The starting design was a 69-residue helical minibinder that lay with its first two helices against loops of a pentapeptide repeat protein from Pelagomonadales. All structures and binding outcomes described here were computed, and none was measured.

Target: MLALLCLSALKEEATGLRPVCSRVEALRGLAAWSSMAVTSRAMAVSGGGKDYAGATIAGEDFSNGQYANKDFSGVDAAGTNFKNSKLRGARFFKADVAGADFSGSDLTAASFEGANLDGTKLTGSVCEGSAFSQTLETVGDISQVDFTDAVIRQDINRRLCERSDAKGVNPTTGVSTRDSLFCPD

Starting design: DRLKEKLRNRAIKAVANALNDEQREEFLHLIYGARTDEEFARVYREYVAKVPSEADRVEPMAMLAAYLQ

Backbone model:
């Protein structure tokens, strides 16, 4: 059991630790493994240069991650899971994020200029100060989104307010989606 | 700081709202990629110069000054 936990600790854990035999300590292996696995994955994809620009990550799991200020320009992220991720200042210029799931994510000051947002879920995300182009018109879900100070063309904003899912309150900020878009009621 | 973020966003909107669609897209791509106040100011001034009316440049430049303080 302890030897197995030590070997397991080299593979996964919940606390951001590498798989080291620190059984703290009976449970250290499991904790170390999960944390280190997540950290290693993030480090592997967040190298220098363009970060994720032009990468193919379609359908992959990027949930619960730390991606502040990362460059995802031109990425193929169709159907990618970004749930509950920290994406403050992340850039998705001309990215393909069709059907991607950003539910509950922090997208503060993120930009989606020219991104394919067809069917993309923004449910409950914080989009304060984010930038969007006309491609936002085909987004899949905007319920509970906080669009405070978002840069959206007025005609696009008006159409968003006509959607049946322009509703709810952001669970993180407490801001009404309709209020954040200045929707008439 | 929260105030500085709000000043940044107000400054960006002032220019974006005064540009045509093509310039707006270029501006937003570059300004959201700016990593330093120097880079922000350089991009910002470049696009303020593209705003057609001199009267419409006054407010954006005042907002830039407020942001940089």
């Amino acid at each position: 059991m302890l030897a197995l936990l030590c070997l397991s600790a080299l593979k996964e854990e919940a606390t951001g630790l590498r798989p080291v035999c620190s059984r703290v300590e009976a449970l250290r292996g499991l904790a170390a493994w999960s944390s280190m696995a997540v950290t290693s994955r993030a480090m592997a994809v967040s190298g220098g240069g363009k970060d994720y620009a032009g990468a193919t990550i379609a359908g992959e799991d990027f949930s619960n991650g730390q991606y502040a200020n990362k460059d995802f320009s031109g990425v193929d992220a169709a159907g990618t899971n970004f749930k509950n991720s920290k994406l403050r200042g992340a850039r998705f210029f001309k990215a393909d994020v069709a059907g991607a799931d950003f539910s509950g994510s922090d997208l503060t000051a993120a930009s989606f200029e020219g991104a394919n947002l067809d069917g993309t879920k923004l449910t409950g995300s914080v989009c304060e100060g984010s930038a969007f182009s006309q491609t936002l018109e085909t987004v899949g879900d905007i319920s509970q989104v906080d669009f405070t100070d978002a840069v959206i063309r007025q005609d696009i904003n008006r159409r968003l307010c006509e959607r049946s899912d322009a509703k709810g309150v952001n669970p993180t900020t407490g801001v009404s989606t309709r209020d954040s878009l200045f929707c008439p009621d | 700081d929260r105030l500085k973020e709000k000043l940044r966003n107000r400054a960006i909107k002032a220019v974006a709202n005064a540009l045509n669609d093509e310039q707006r897209e270029e501006f937003l791509h570059l300004i959201y990629g700016a990593r330093t106040d120097e880079e922000f100011a350089r991009v910002y001034r470049e696009y303020v110069a593209k705003v057609p009316s001199e009267a419409d440049r006054v407010e954006p430049m005042a907002m830039l000054a407020a942001y940089l303080q």

On binder helix 1, Glu5 formed a salt bridge with target Arg88, and Lys13 rested against Asp149 and Val151. On helix 2, Asp21 paired with target Arg153, Leu28 contacted Glu113 and Val151, and His29 met Phe93. Binder Tyr32 lay over Ala109, Ser111 and Ala131 and hydrogen-bonded to the Gly129 backbone. In the following loop, binder Arg35 sat near the like-charged target Arg91. Replacements below all refer to the binder.

The first mutant, His29Ile, ranked level with the starting design. Isoleucine kept the contact with target Phe93 and added Glu113, while the pose shifted and binder Glu46 paired with target Arg41. These extra contacts brought no net gain, and His29 stayed.

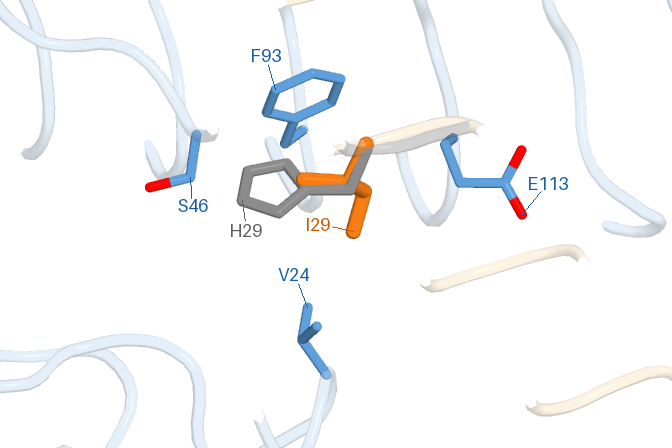
His29Ile near target Phe93 and Glu113, with the old side chain in gray, the new one in orange and target residues in blue. In every panel, a dashed line is a polar contact in that particular model; a bond that most other predictions lack is treated as absent in the text.

Pro60Tyr ranked higher and became the best design so far. Neither residue at this helix 4 position touched the target consistently, so contacts did not explain the gain. Proline lacks a backbone amide hydrogen, and replacing it may have steadied the helix.

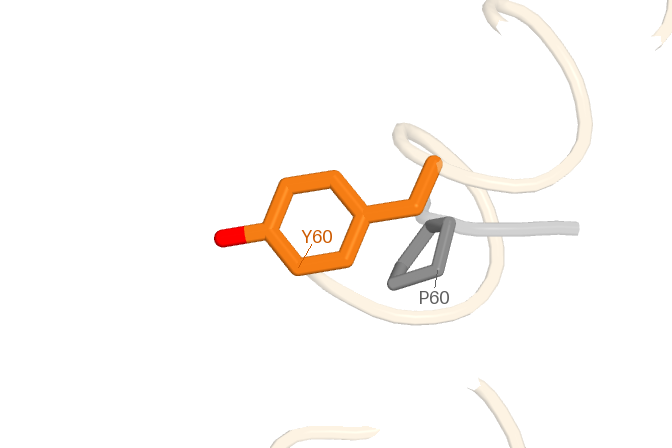
Pro60Tyr, with no target residue close enough to be drawn.

With Lys6Asp, the design ranked far lower. Lys6 on helix 1 had formed a salt bridge with target Glu128, whereas aspartate found no lasting partner. Binder Asn9 also lost its contact with Gly129, and Lys13 its hydrogen bond to the Ala150 backbone. A negative charge facing Glu128 probably loosened this stretch of helix from the target, and Lys6 was retained.

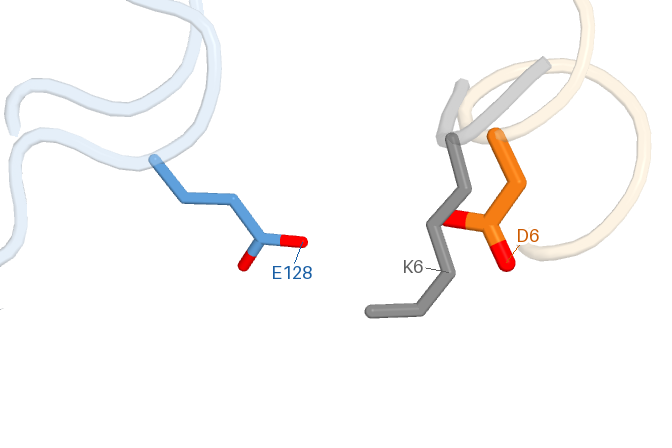
Lys6Asp beside target Glu128.

Glu5Ala and Glu25Thr together left the ranking about where it was and were not kept. Alanine gave up the salt bridge to target Arg88, while threonine on helix 2 turned a like-charge approach to Glu113 into a hydrogen bond. In the shifted pose, binder Lys6 and Asn9 gained polar contacts with Asp149, but the Asn9 contact with Gly129 and the Lys13 bond to Ala150 disappeared. Gains and losses may have cancelled.

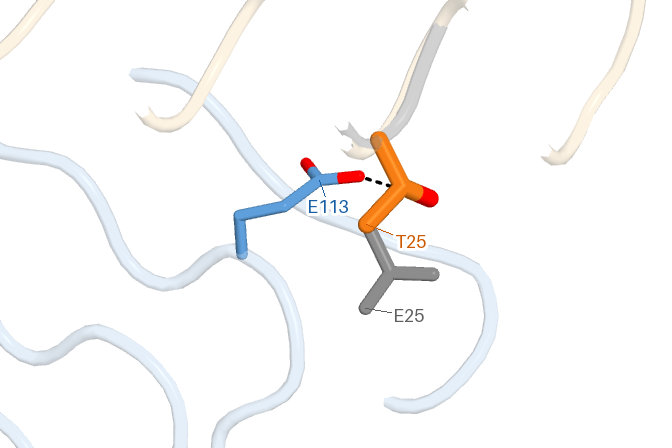
Glu25Thr beside target Glu113.

A mutant combining Arg24Lys and Arg35Phe ranked far lower and was discarded. Arg24 on helix 2 had lain against target Arg153, and Arg35, despite its proximity to Arg91, had hydrogen-bonded to the side chain and backbone of target Asn69. No reliable binding arrangement was predicted for the mutant. Phenylalanine could not have made those bonds, but either replacement might have been responsible.

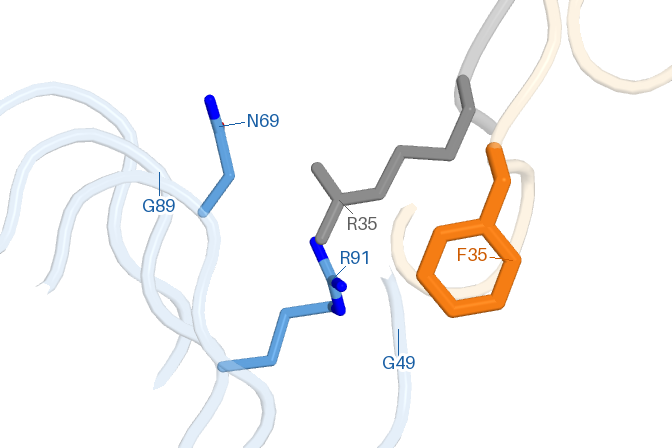
Arg35Phe near target Asn69 and Arg91.

Ala16Met also ranked far lower. Ala16 on helix 1 had only grazed target Val151, and with methionine the binder could not be placed with confidence. The longer side chain probably lacked room, and the alanine remained.

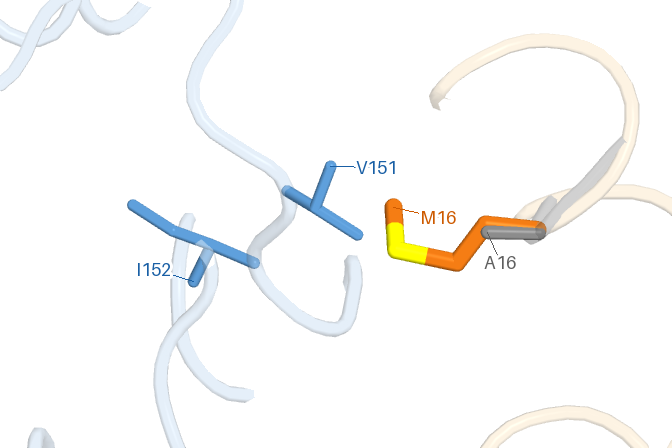
Ala16Met near target Val151 and Ile152.

Pairing Lys13Met with Ala16Leu gave a mutant that ranked far lower, and both were dropped. Lys13 had contacted target Val151 and hydrogen-bonded to the Ala150 backbone, a bond the methionine side chain could not donate. Leucine again put bulk where Ala16 had brushed Val151. The mutant's position on the target was uncertain, and either the missing donor or crowding could have accounted for it.

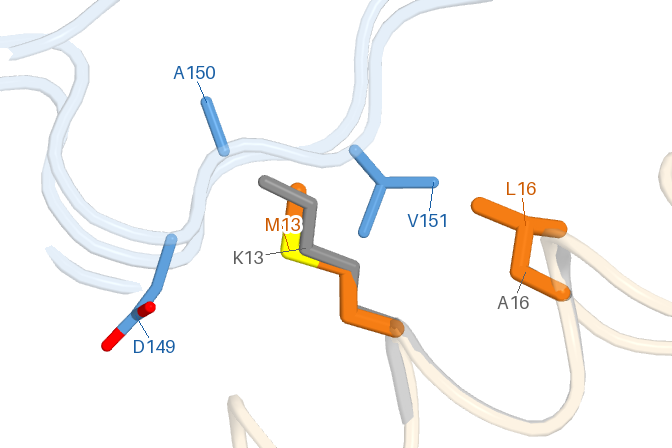
Lys13Met and Ala16Leu near target Asp149, Ala150 and Val151.

Asn9His ranked far higher and was carried forward. From helix 1, asparagine had contacted only target Gly129, whereas histidine also reached Ala109, Glu128 and Asp149. The flat ring appeared to fill the space between these loops more completely, with a polarity compatible with its acidic neighbours.

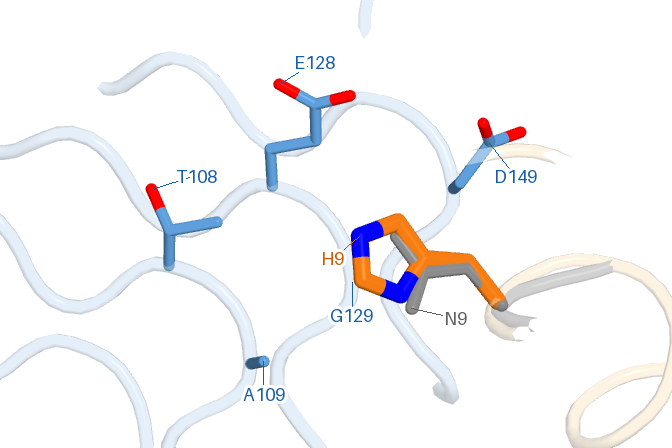
Asn9His among target Ala109, Glu128, Gly129 and Asp149.

Lys6Arg made no appreciable difference to the ranking, so lysine stayed. Arginine preserved the salt bridge to target Glu128. Together with the aspartate result, this suggested that positive charge mattered more here than the group carrying it.

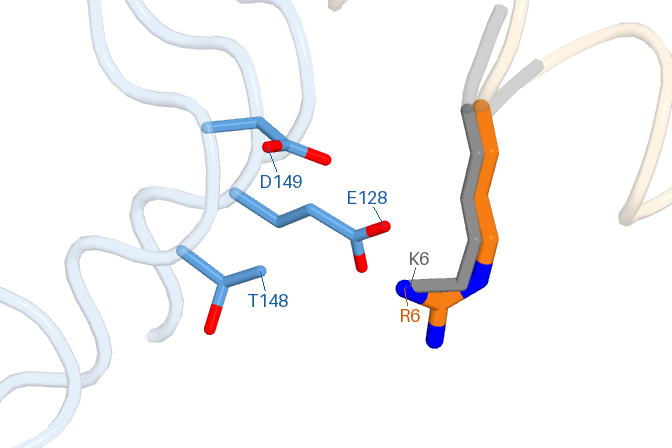
Lys6Arg near target Glu128 and Asp149.

The Glu39Asp mutant ranked alongside the best design so far and was not adopted. This helix 3 position had no persistent target contact with either residue, consistent with a small effect from shortening the side chain while keeping its charge.

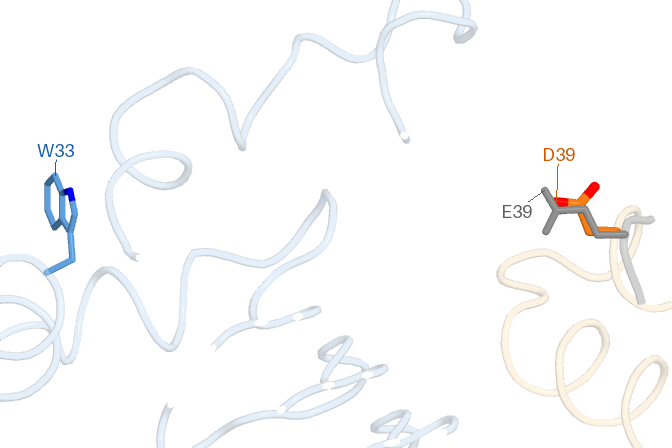
Glu39Asp with target Trp33.

Asn17Leu with Ala49Pro ranked higher, and both entered the best design so far. Asn17 on helix 1 had made no stable contact, while leucine lightly touched target Val151, Ile152 and Arg153. Position 49 on helix 3 had no lasting contact before or after. The pose shifted, and binder Arg10 came to rest against target Asp149. Leucine plausibly suited the partly nonpolar patch, although the two replacements were not tested apart.

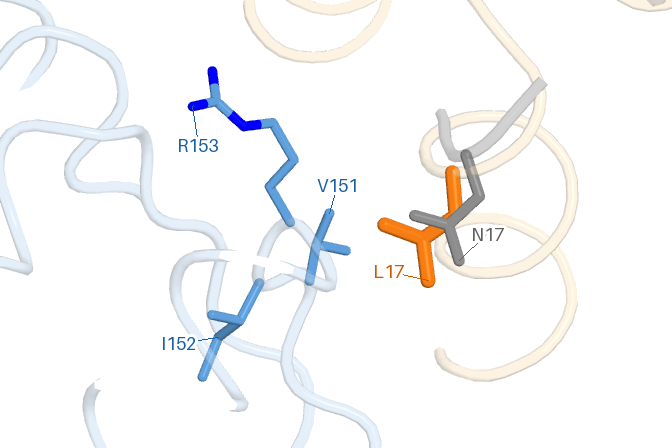
Asn17Leu near target Val151, Ile152 and Arg153.

Combining Lys6Arg with His9Phe left the ranking essentially unchanged, and neither was taken up. Arginine again paired with target Glu128. In a shifted pose, phenylalanine kept the histidine's contacts with Ala109, Glu128 and Gly129 and also touched Thr108 and Asp149. The ring's shape therefore seemed more important than its polarity.

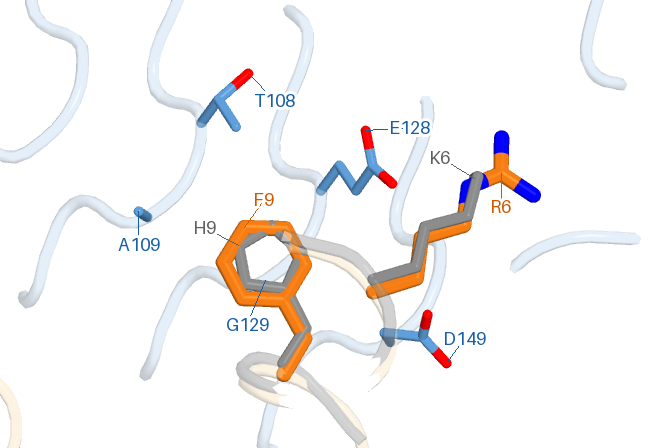
His9Phe and Lys6Arg near target Thr108, Ala109, Glu128, Gly129 and Asp149.

The mutant carrying Lys6Asn and Glu25Lys ranked far lower and was set aside. Lys6 had paired with target Glu128, and Glu25, though close to Glu113, had by now formed a salt bridge with Lys94. No dependable pose emerged. Asparagine removed the charge needed for the first pairing and lysine would be expected to repel Lys94, so either could have contributed.

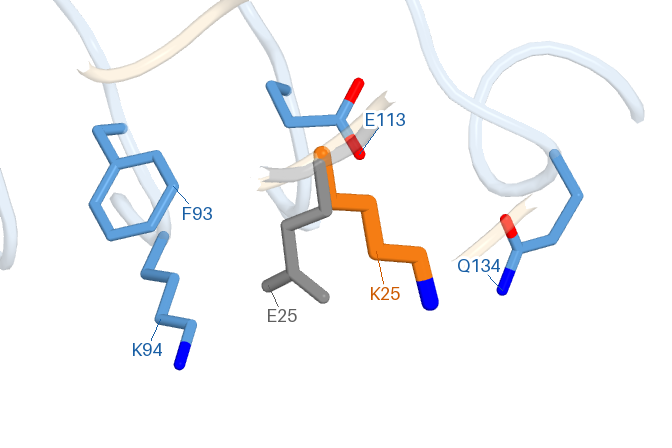
Glu25Lys near target Phe93, Lys94 and Glu113.

Glu5Lys plus Arg10Pro likewise ranked far lower and was not retained. Glu5 had paired with target Arg88 and Arg10 with Asp149, and the mutant had no well-defined placement. Removing the Glu5 charge had been tolerated in an earlier double mutant, but reversing it may have repelled Arg88. Proline could also have distorted helix 1, besides removing the charge that paired with Asp149.

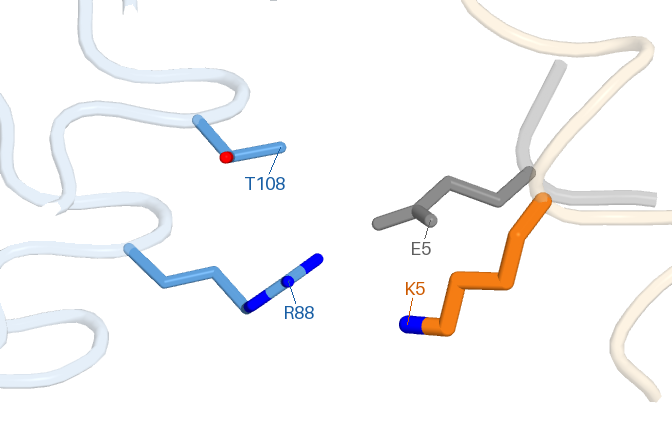
Glu5Lys near target Arg88 and Thr108.

Arg24Glu ranked far lower than the best design so far, which kept its arginine. Arg24 had only skimmed target Arg153, and although glutamate might have been expected to attract that residue, no convincing complex was predicted. The contacts did not explain this loss. Arg24 may have supported the binder's own fold, which would also fit the earlier mutant containing Lys24.

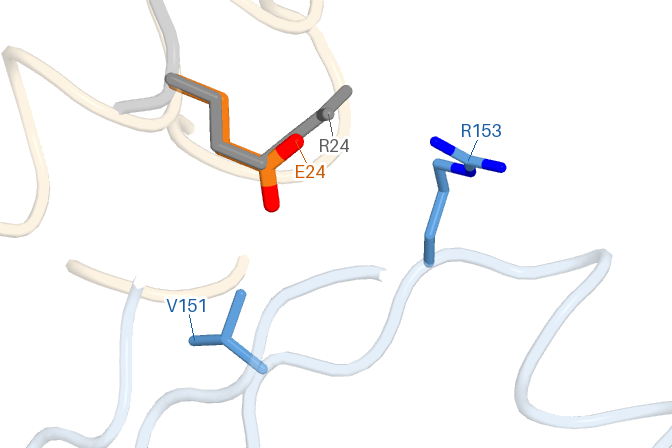
Arg24Glu near target Val151 and Arg153.

The best design overall carried Asn9His, Asn17Leu, Ala49Pro and Pro60Tyr. It ranked far higher than the starting design, and its interface was predicted with confidence.

Final design: DRLKEKLRHRAIKAVALALNDEQREEFLHLIYGARTDEEFARVYREYVPKVPSEADRVEYMAMLAAYLQ

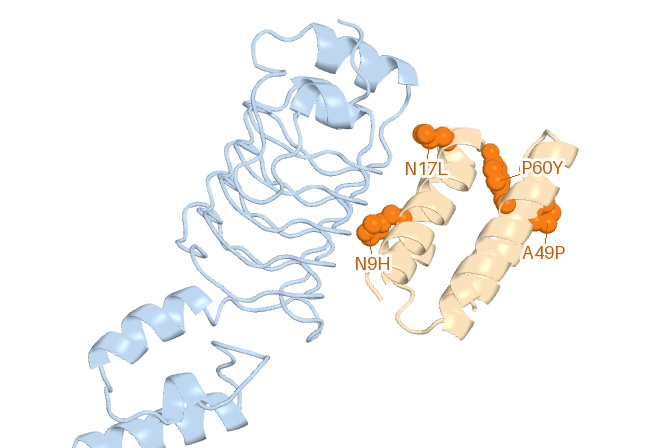
The final complex, with the target in pale blue, the binder in pale orange and side chains that differ from the start as orange spheres.

For this target, the predictions favored a helix 1 that presented positive charges to an acidic patch, with binder Arg2 and Lys6 facing Glu128 and Arg10 facing Asp149. Position 6 accepted lysine or arginine, and position 9 did best with an aromatic ring, histidine or phenylalanine, against target Ala109, Glu128 and Gly129. Binder Lys13 bonded to the Ala150 backbone, and a small Ala16 fitted against Val151. Leu17 and Pro49 were favored as a pair, and Tyr60 helped without a steady target contact.

On helix 2, binder Leu28 covered target Ala131 and Val151, and Tyr32 spanned Ala109 to Ser111 while bonding to the Gly129 backbone, although neither was varied. Histidine or isoleucine served at position 29 against Phe93. The binder's acidic Glu5, Asp21 and Glu25 met target Arg88, Arg153 and Lys94, respectively, though the first and last could be exchanged together for neutral residues in an earlier design.

The predictions argued most directly against an acidic residue at position 6 or 24 and a bulky one at 16. Proline at 10, lysine at 5, 24 or 25, asparagine at 6, methionine at 13 and phenylalanine at 35 also warranted caution, although each was seen only in a double mutant.